# Reading the interface of a BcsS minibinder

An arginine on one of the target's strands draws a small crowd. The starting binder offers it backbone hydrogen bonds, aromatic rings to lie against and acidic side chains to balance its charge. The target is the cellulose biosynthesis protein BcsS from Rhodanobacteraceae, and the binder is a 90-residue miniprotein with three helices and an acidic tail. Every structure and outcome here is computed, not measured.

Target sequence: MLRQAIALSTLLFMTTASAQVSGSVALVSDYRFRGISLSDEQPAAQLGVAYDGRGDWYAGALVSVVRPSQQVRAQWLTYLGMTRPLRAKLNWEAGLEYASIAGDSGYAYPEAYLGLASEHYNLRVYYARNYFGQGPPALYAALDRHWRLSERLRLLGHVGLLRRNGSGDFESNHYRADARIGLAAAWRDYHLQLFWTIVRGSDEPYPFGYPRGDRAGREAWGISCSRSW

Starting binder: MAEYVDLDDDDFDEIFDILDDLLDDAAEAFGLPESIKEAALEFAKQAIRSMFADVDDDEDAEEFTRRYRRYYTRYSHFHGGYDFDDDDDD

The two are predicted to dock like this:
Amino acid sequence: MLRQAIALSTLLFMTTASAQVSGSVALVSDYRFRGISLSDEQPAAQLGVAYDGRGDWYAGALVSVVRPSQQVRAQWLTYLGMTRPLRAKLNWEAGLEYASIAGDSGYAYPEAYLGLASEHYNLRVYYARNYFGQGPPALYAALDRHWRLSERLRLLGHVGLLRRNGSGDFESNHYRADARIGLAAAWRDYHLQLFWTIVRGSDEPYPFGYPRGDRAGREAWGISCSRSW
Amino acid sequence: MAEYVDLDDDDFDEIFDILDDLLDDAAEAFGLPESIKEAALEFAKQAIRSMFADVDDDEDAEEFTRRYRRYYTRYSHFHGGYDFDDDDDD
């Protein structure tokens, strides 16, 4: 009886998913967040749920395996935002997101963001007063572009620039830049990506003793596989 | 329909001045040659001009918003996530 009820509830949940609610699963070889590995350069499973209603607002949650101090944890990122037209084929967006690591509340922090999205480009600027929880105020700008190479193949480009202010390491290089290039392919219901990522800038450790505590790999290749509904 | 925003040459000049200052600061921080700073600036200018390029069809704005909102909100949070098939005729 309980197994039948669980199976039916699972089936009903799957059959009630709508165009307004979507989910995703992914396995990535190295979870890079703004150029930095949050998974200690090891594989990470990722889940996402997104709501894209008929109105202007959207919301969602993402969870990923992370490995701060080489311990397996889960990062939650939740967001709420709005998207509105600014011009034909150009949207603006604004929103809030909150990042946290289960079992380690010291890394939790909110960010506010503004963005522009066009057919081929996405530009976002994020602001956090307490980056990764106890860190200084930080501003992060990201520019993404994609190229459609064929019906099933896309090239993805990303550059980002982070500026951190006012920590005990005053006068250290407070800039960090990251870049990513990815080749993404669609295959049936799956999406595969081969990517390369690089980060340059301050030799300071990851934010506040987060994973590796020092210079983790500044360049990495990776692969991901995902599926969405 | 939503109200559209147009930028004139003075607006672009202001945006590009801010961008130039940011890239000057970044180039100094990384010790980058002026030629690399100028290439990055030109790339960013072209991206911004592309975003604000004129199109003749106001009717596309709401359709575009719905079609691409799901792609960019999910995709940018994962930074390089996956691609949606846009051959769908919905």

That arginine is target R87. Edits always name binder residues, and each mutant is built from the running best and compared with it.

## Helices 2 and 3 against the strands

Claim: the V5->D + F43->L + A47->S + F52->K mutant is a better binder than the starting design. Agree or disagree?

Prediction: Disagree; it binds worse, and the start remains the running best.

Binder V5 originally rests on target L86, while F52, on helix 2, nestles among target L86, R87, L90 and L116. Binder A47 meets target Y121, and F43 grazes target L143. The mutant cannot be placed reliably, but putting two charges against a leucine-rich patch is a likely cost.

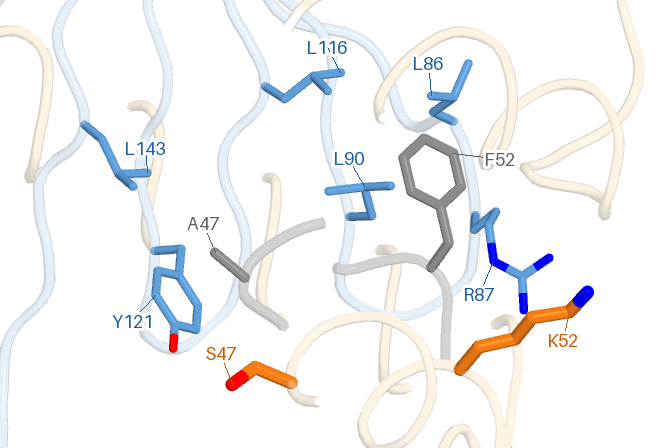
F52->K and A47->S, laid onto the earlier pose near target L86, R87, L90 and Y121, with old side chains gray, new ones orange and target residues blue. The close-ups each come from a single predicted structure, whose polar contacts are dashed; the text follows the consensus of the predictions, so the two can differ.

Does D60->F + Y72->N raise, lower or preserve binding?

Prediction: It lowers binding, so neither edit is kept.

Binder D60, in a loop, only brushes target K89, whereas Y72 on helix 3 lies against target A117 and N122. Asparagine may be too small to replace that ring, though without a dependable pose the two edits cannot be separated.

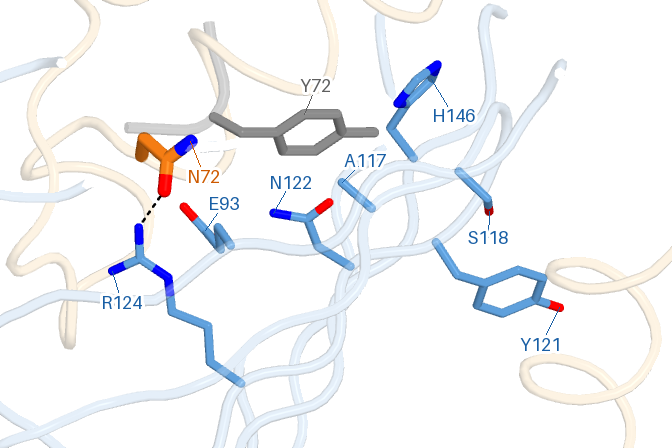
Y72->N beside target A117, N122 and R124.

## Helix 1 and the other helical contacts

Does F30->L + D83->Y compromise recognition of the target?

Prediction: No, recognition improves greatly, and this mutant becomes the running best.

On helix 1, F30 spreads across target Y175, R176, A177 and G201. The smaller leucine keeps Y175 and makes a backbone hydrogen bond to target R200. In the tail, D83 hardly reaches target R154 and H191, while tyrosine settles on target L156, a suitable partner for a ring.

The whole binder also shifts. Its L32 gains target R200 and its F43 gains target R145 and V159, while some contacts go, including binder F52 against target L116. The benefit may come from this reseating, and neither edit can claim it alone.

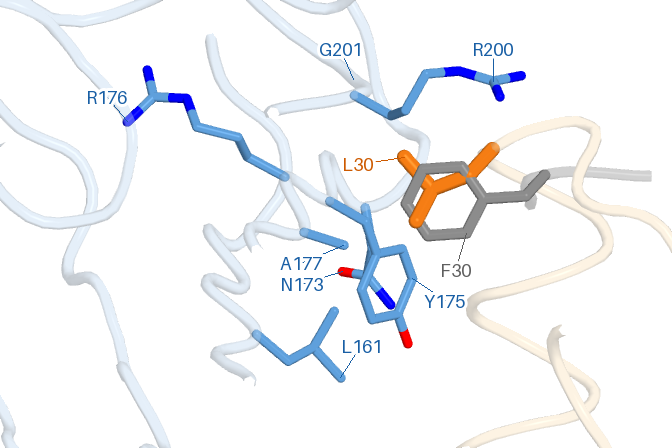
F30->L among target Y175, R176, A177, R200 and G201.

Weaker or stronger: the binder with A2->P + T73->A?

Prediction: Neither; it is about the same, and the running best stays.

Binder position 2 has no lasting contact either way. On helix 3, T73 skims target Y79, and alanine sits on target A50 instead. Binder V55 loses target K89. These look like minor exchanges that roughly cancel.

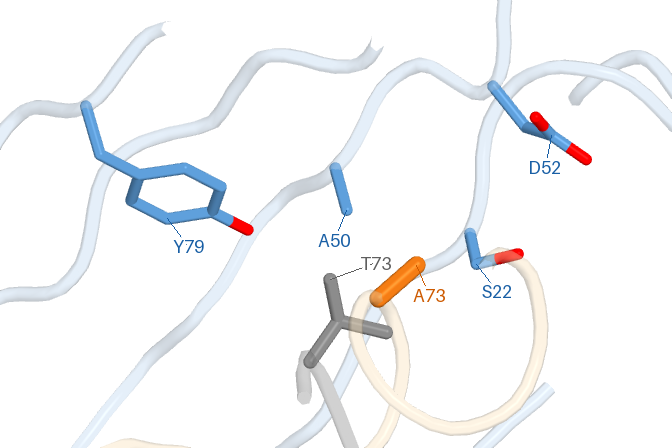
T73->A near target S22, A50, D52 and Y79.

Does S50->N + F52->K retain, exceed or fall short of the running best's binding?

Prediction: It falls far short and is dropped.

Binder S50 normally leans on target Y121, and F52 covers target L86, R87 and L90 while its backbone hydrogen-bonds to R87. No trustworthy pose emerges for the mutant. Both mutants carrying F52->K have now lost, suggesting that lysine is a poor substitute for a ring here, although neither tests it alone.

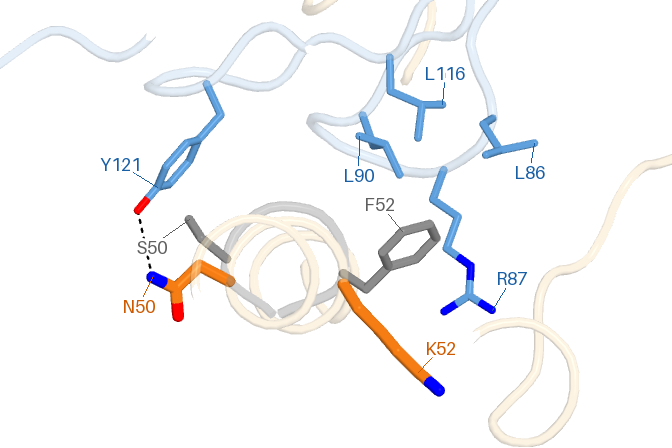
F52->K and S50->N with target L86, R87, L90 and Y121.

## Helix 3 and the loop beyond it

Would D25->F + A47->W + R69->H + F78->Y outcompete the running best for the target?

Prediction: No, it would plausibly lose by a wide margin, and it is set aside.

Binder R69, on helix 3, forms a salt bridge with target D52, hydrogen-bonds to the backbone of target G53 and G55, and lies along target Y58 and T83. Histidine is shorter and mostly uncharged. Tryptophan may also crowd the spot where binder A47 meets target Y121 and L143. Binder D25 just reaches target Y175, and F78 rests on target Q46. The mutant's placement is uncertain, so the blame is too.

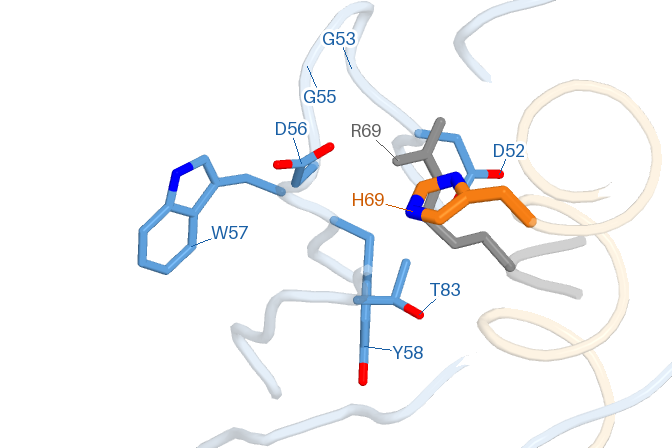
R69->H facing target D52, G53, G55, Y58 and T83.

Claim: H77->P + F78->N makes a better binder than the running best. Agree or disagree?

Prediction: Disagree; it is about equal, and the edits are not carried forward.

Both loop residues find new partners. Binder position 77 moves from target L62 to R124 and Y126. Position 78 leaves target Q46 for F33, adding hydrogen bonds to target R34 and E97. The backbone of binder T73 also bonds to target Y79. New hydrogen bonds need not bring a gain, perhaps because they replace bonds to water.

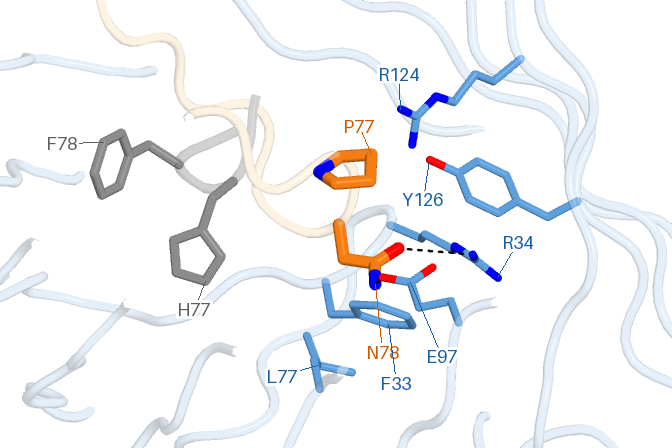
H77->P and F78->N near target F33, R34, E97, R124 and Y126, with the old binder laid onto the new pose.

Does F52->L + F64->V raise, lower or preserve binding?

Prediction: It lowers binding sharply, and the running best stands.

Binder F52 covers target L86, R87 and L90, while F64 on helix 3 spans target K89, N91, A117, S118 and E119. Both replacements are hydrophobic but smaller, and the mutant finds no convincing placement. Greasiness alone seems insufficient: at least one site probably needs a ring's breadth.

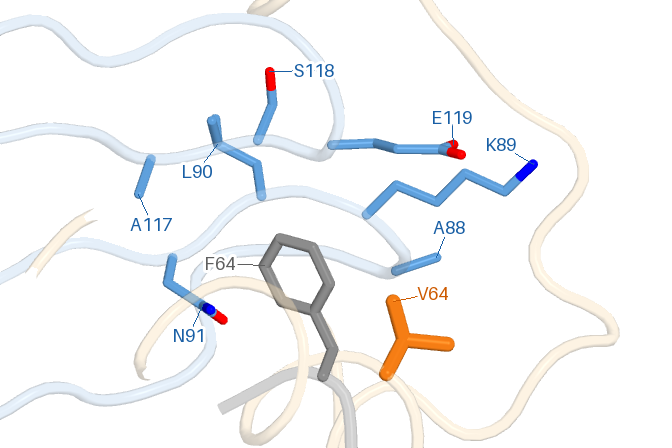
F64->V against target K89, N91, A117, S118 and E119.

Does A29->D + D54->P + T65->A + Y72->R compromise recognition of the target?

Prediction: No, recognition improves, and all four edits join the running best.

Binder Y72 by now only grazes target R124. Arginine lies on target Y58 and forms a salt bridge with target E93, despite the like charge of R124 nearby. On helix 1, D29 keeps alanine's contact with target Y175 and adds a hydrogen bond to its backbone.

There are losses as well. Binder P54 gives up a salt bridge with target R87, and A65 trades a hydrogen bond to target N91 for packing against target P85. The new polar contacts plausibly outweigh these, but no edit is isolated.

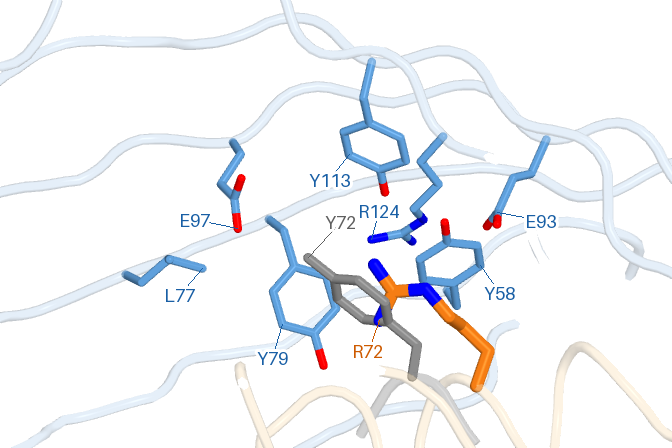
Y72->R with target Y58, E93 and R124.

## The terminal loops and their neighbours

Weaker or stronger: the binder with M1->Y + A47->P + F78->L + Y82->A?

Prediction: Much weaker, so nothing is kept.

Binder position 1 stays clear of the target, L78 picks up target S226, and A82 loses tyrosine's contact with target N122. Binder P47 still meets target Y121 and L143, but proline cannot donate a backbone hydrogen bond and may distort helix 2. Elsewhere, binder Y4 and V5 lose contacts with target L86 and R87, hinting at a wider disturbance.

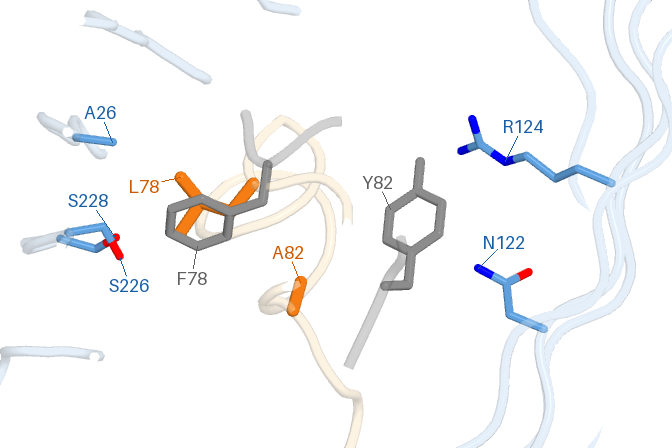
F78->L and Y82->A near target N122, R124, S226 and S228.

Does R69->F + Y75->E + D85->I + D87->V retain, exceed or fall short of the running best's binding?

Prediction: It falls short and is discarded.

Binder F69 still lies against target D56 and Y58, but lacks arginine's salt bridge to target D52 and hydrogen bond to target G55. In the tail, I85 abandons salt bridges with target R148 and R154. Binder positions 75 and 87 lose only glancing contacts. Lost charge pairing is the likeliest explanation.

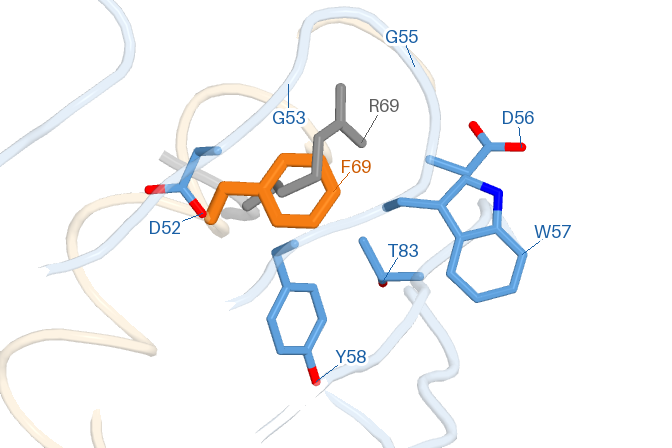
R69->F beside target D52, G55, D56 and Y58.

Would T73->V + F78->E outcompete the running best?

Prediction: No, plausibly it would lose, and the running best is unchanged.

In the current pose, binder T73 sits on target A50, Y51 and D52, whereas valine only skims target S22 and A50. Binder F78 has no stable partner, and glutamate scarcely reaches target Q46 and S224. Binder E62 also loses its salt bridge with target R84, so helix 3 may be seated less well.

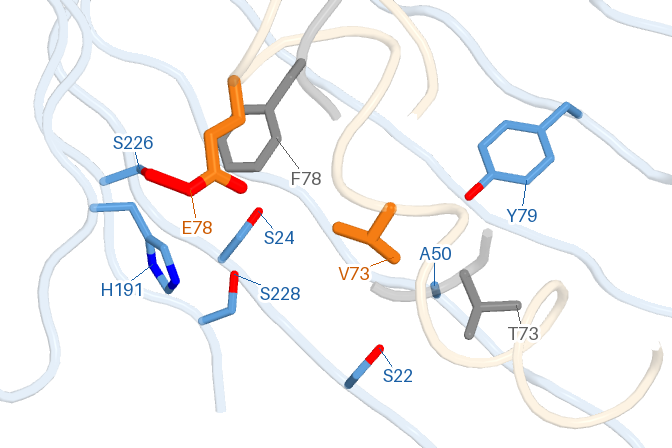
T73->V and F78->E with target S22, A50, Y79 and S226.

## Small side chains on the helical faces

Claim: A47->S + A61->P makes a better binder than the running best. Agree or disagree?

Prediction: Disagree; it is about equal and is not adopted.

Serine keeps alanine's contacts with target Y121 and L143, and proline keeps the one with target P85. Binder S50 gains a hydrogen bond to target Y121 as binder F43 loses touch with that ring. Position 61 lies at the start of helix 3, where proline is generally easier to accommodate than mid-helix.

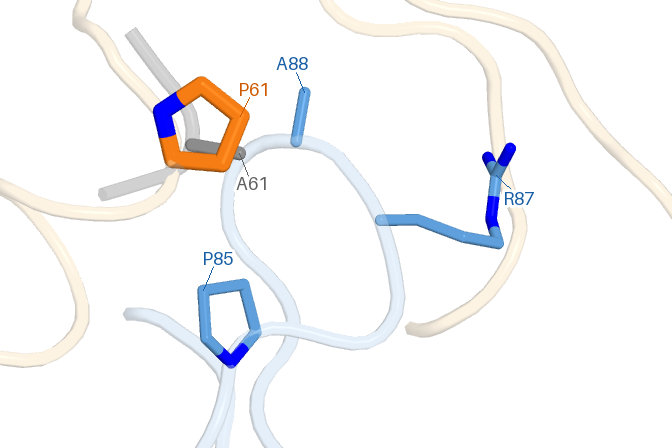
A61->P next to target P85, R87 and A88.

Does A2->D + A26->I + A65->H + T73->S raise, lower or preserve binding?

Prediction: It lowers binding substantially, and the edits are left behind.

Binder position 2 remains free. Binder H65 keeps target P85 and adds a hydrogen bond to target N91, while S73 loosens threonine's hold on target A50, Y51 and D52. Binder I26 retains target L161 and Y175, but its neighbour L22 loses both, and binder V5 loses target L86. Isoleucine may wedge helix 1 away, though any of several changes could contribute.

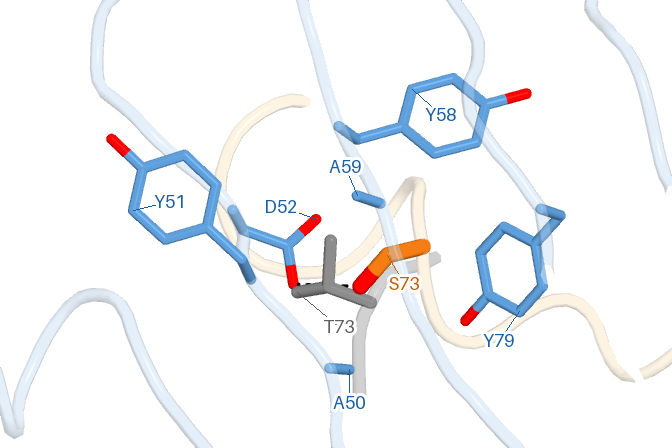
T73->S over target A50, Y51, D52 and Y58.

Does L30->F + R72->Y + S76->F + F84->Y compromise recognition of the target?

Prediction: Yes, severely, and the running best holds.

Two edits restore starting residues. Binder F30 keeps target Y175 and adds R200, G201 and S202. Binder Y72 keeps target Y58 and hydrogen-bonds to target R124, but forfeits the salt bridge with target E93. Binder position 76 stays marginal, and Y84 gains firmer contact with target H146 and R154. Meanwhile, binder D25 loses its hydrogen bond to target Y175, and T73 slips off target Y51 and D52. The added aromatic contacts apparently cannot repay these losses.

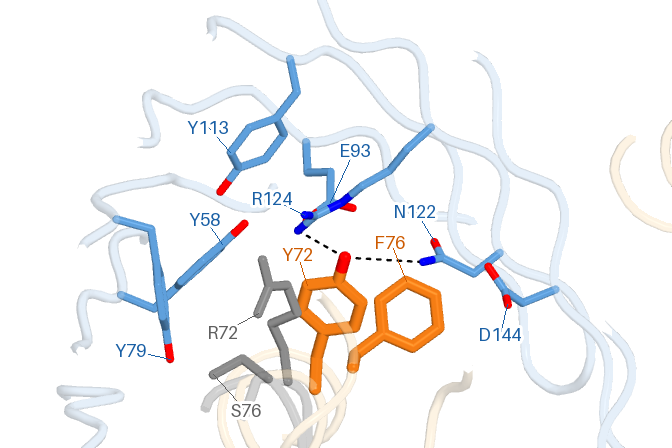
R72->Y and S76->F among target Y58, E93, N122, R124 and D144.

## The whole interface

The overall best is the starting design with F30->L + D83->Y, followed by A29->D + D54->P + T65->A + Y72->R. It is predicted to bind far better than the start, and its modelled interface is confident.

Final binder: MAEYVDLDDDDFDEIFDILDDLLDDAAEDLGLPESIKEAALEFAKQAIRSMFAPVDDDEDAEEFARRYRRYRTRYSHFHGGYYFDDDDDD

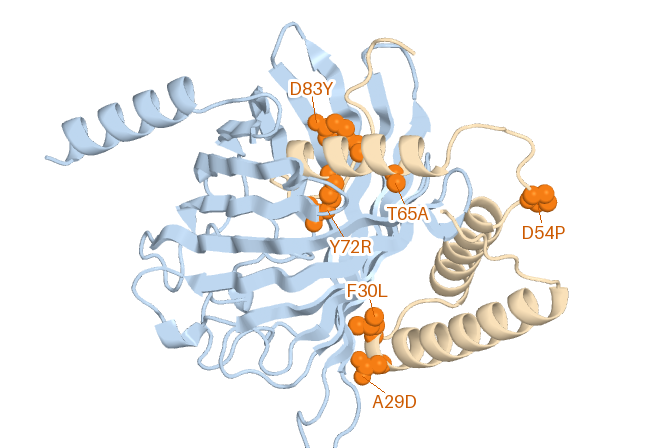
The final complex, with the target pale blue, the binder pale orange and side chains that differ from the start as orange spheres.

What does BcsS want from a binder? The predictions favor broad rings at binder positions 52 and 64, the first on the leucines around target R87 and the second across target K89, N91, S118 and E119. Binder Y4 and V5 help cover that leucine patch. Around target Y175, they favor binder L22 and L30, a small residue at 26, and hydrogen-bonding aspartates at 25 and 29. Small side chains also suit binder position 47, and threonine suits 73 in the final pose.

Charge pairing completes the picture: binder R69 with target D52, binder R72 with target E93, and binder D85 with target R148 and R154, near where binder Y83 rests on target L156.

The predictions tolerate some change at binder positions 2, 61, 77 and 78. They disfavor charges against the leucine patch, shrinking both anchoring rings, tryptophan or proline at 47, and removing the salt bridges of binder R69, R72 and D85. Because every mutant combines edits, each preference remains an inference.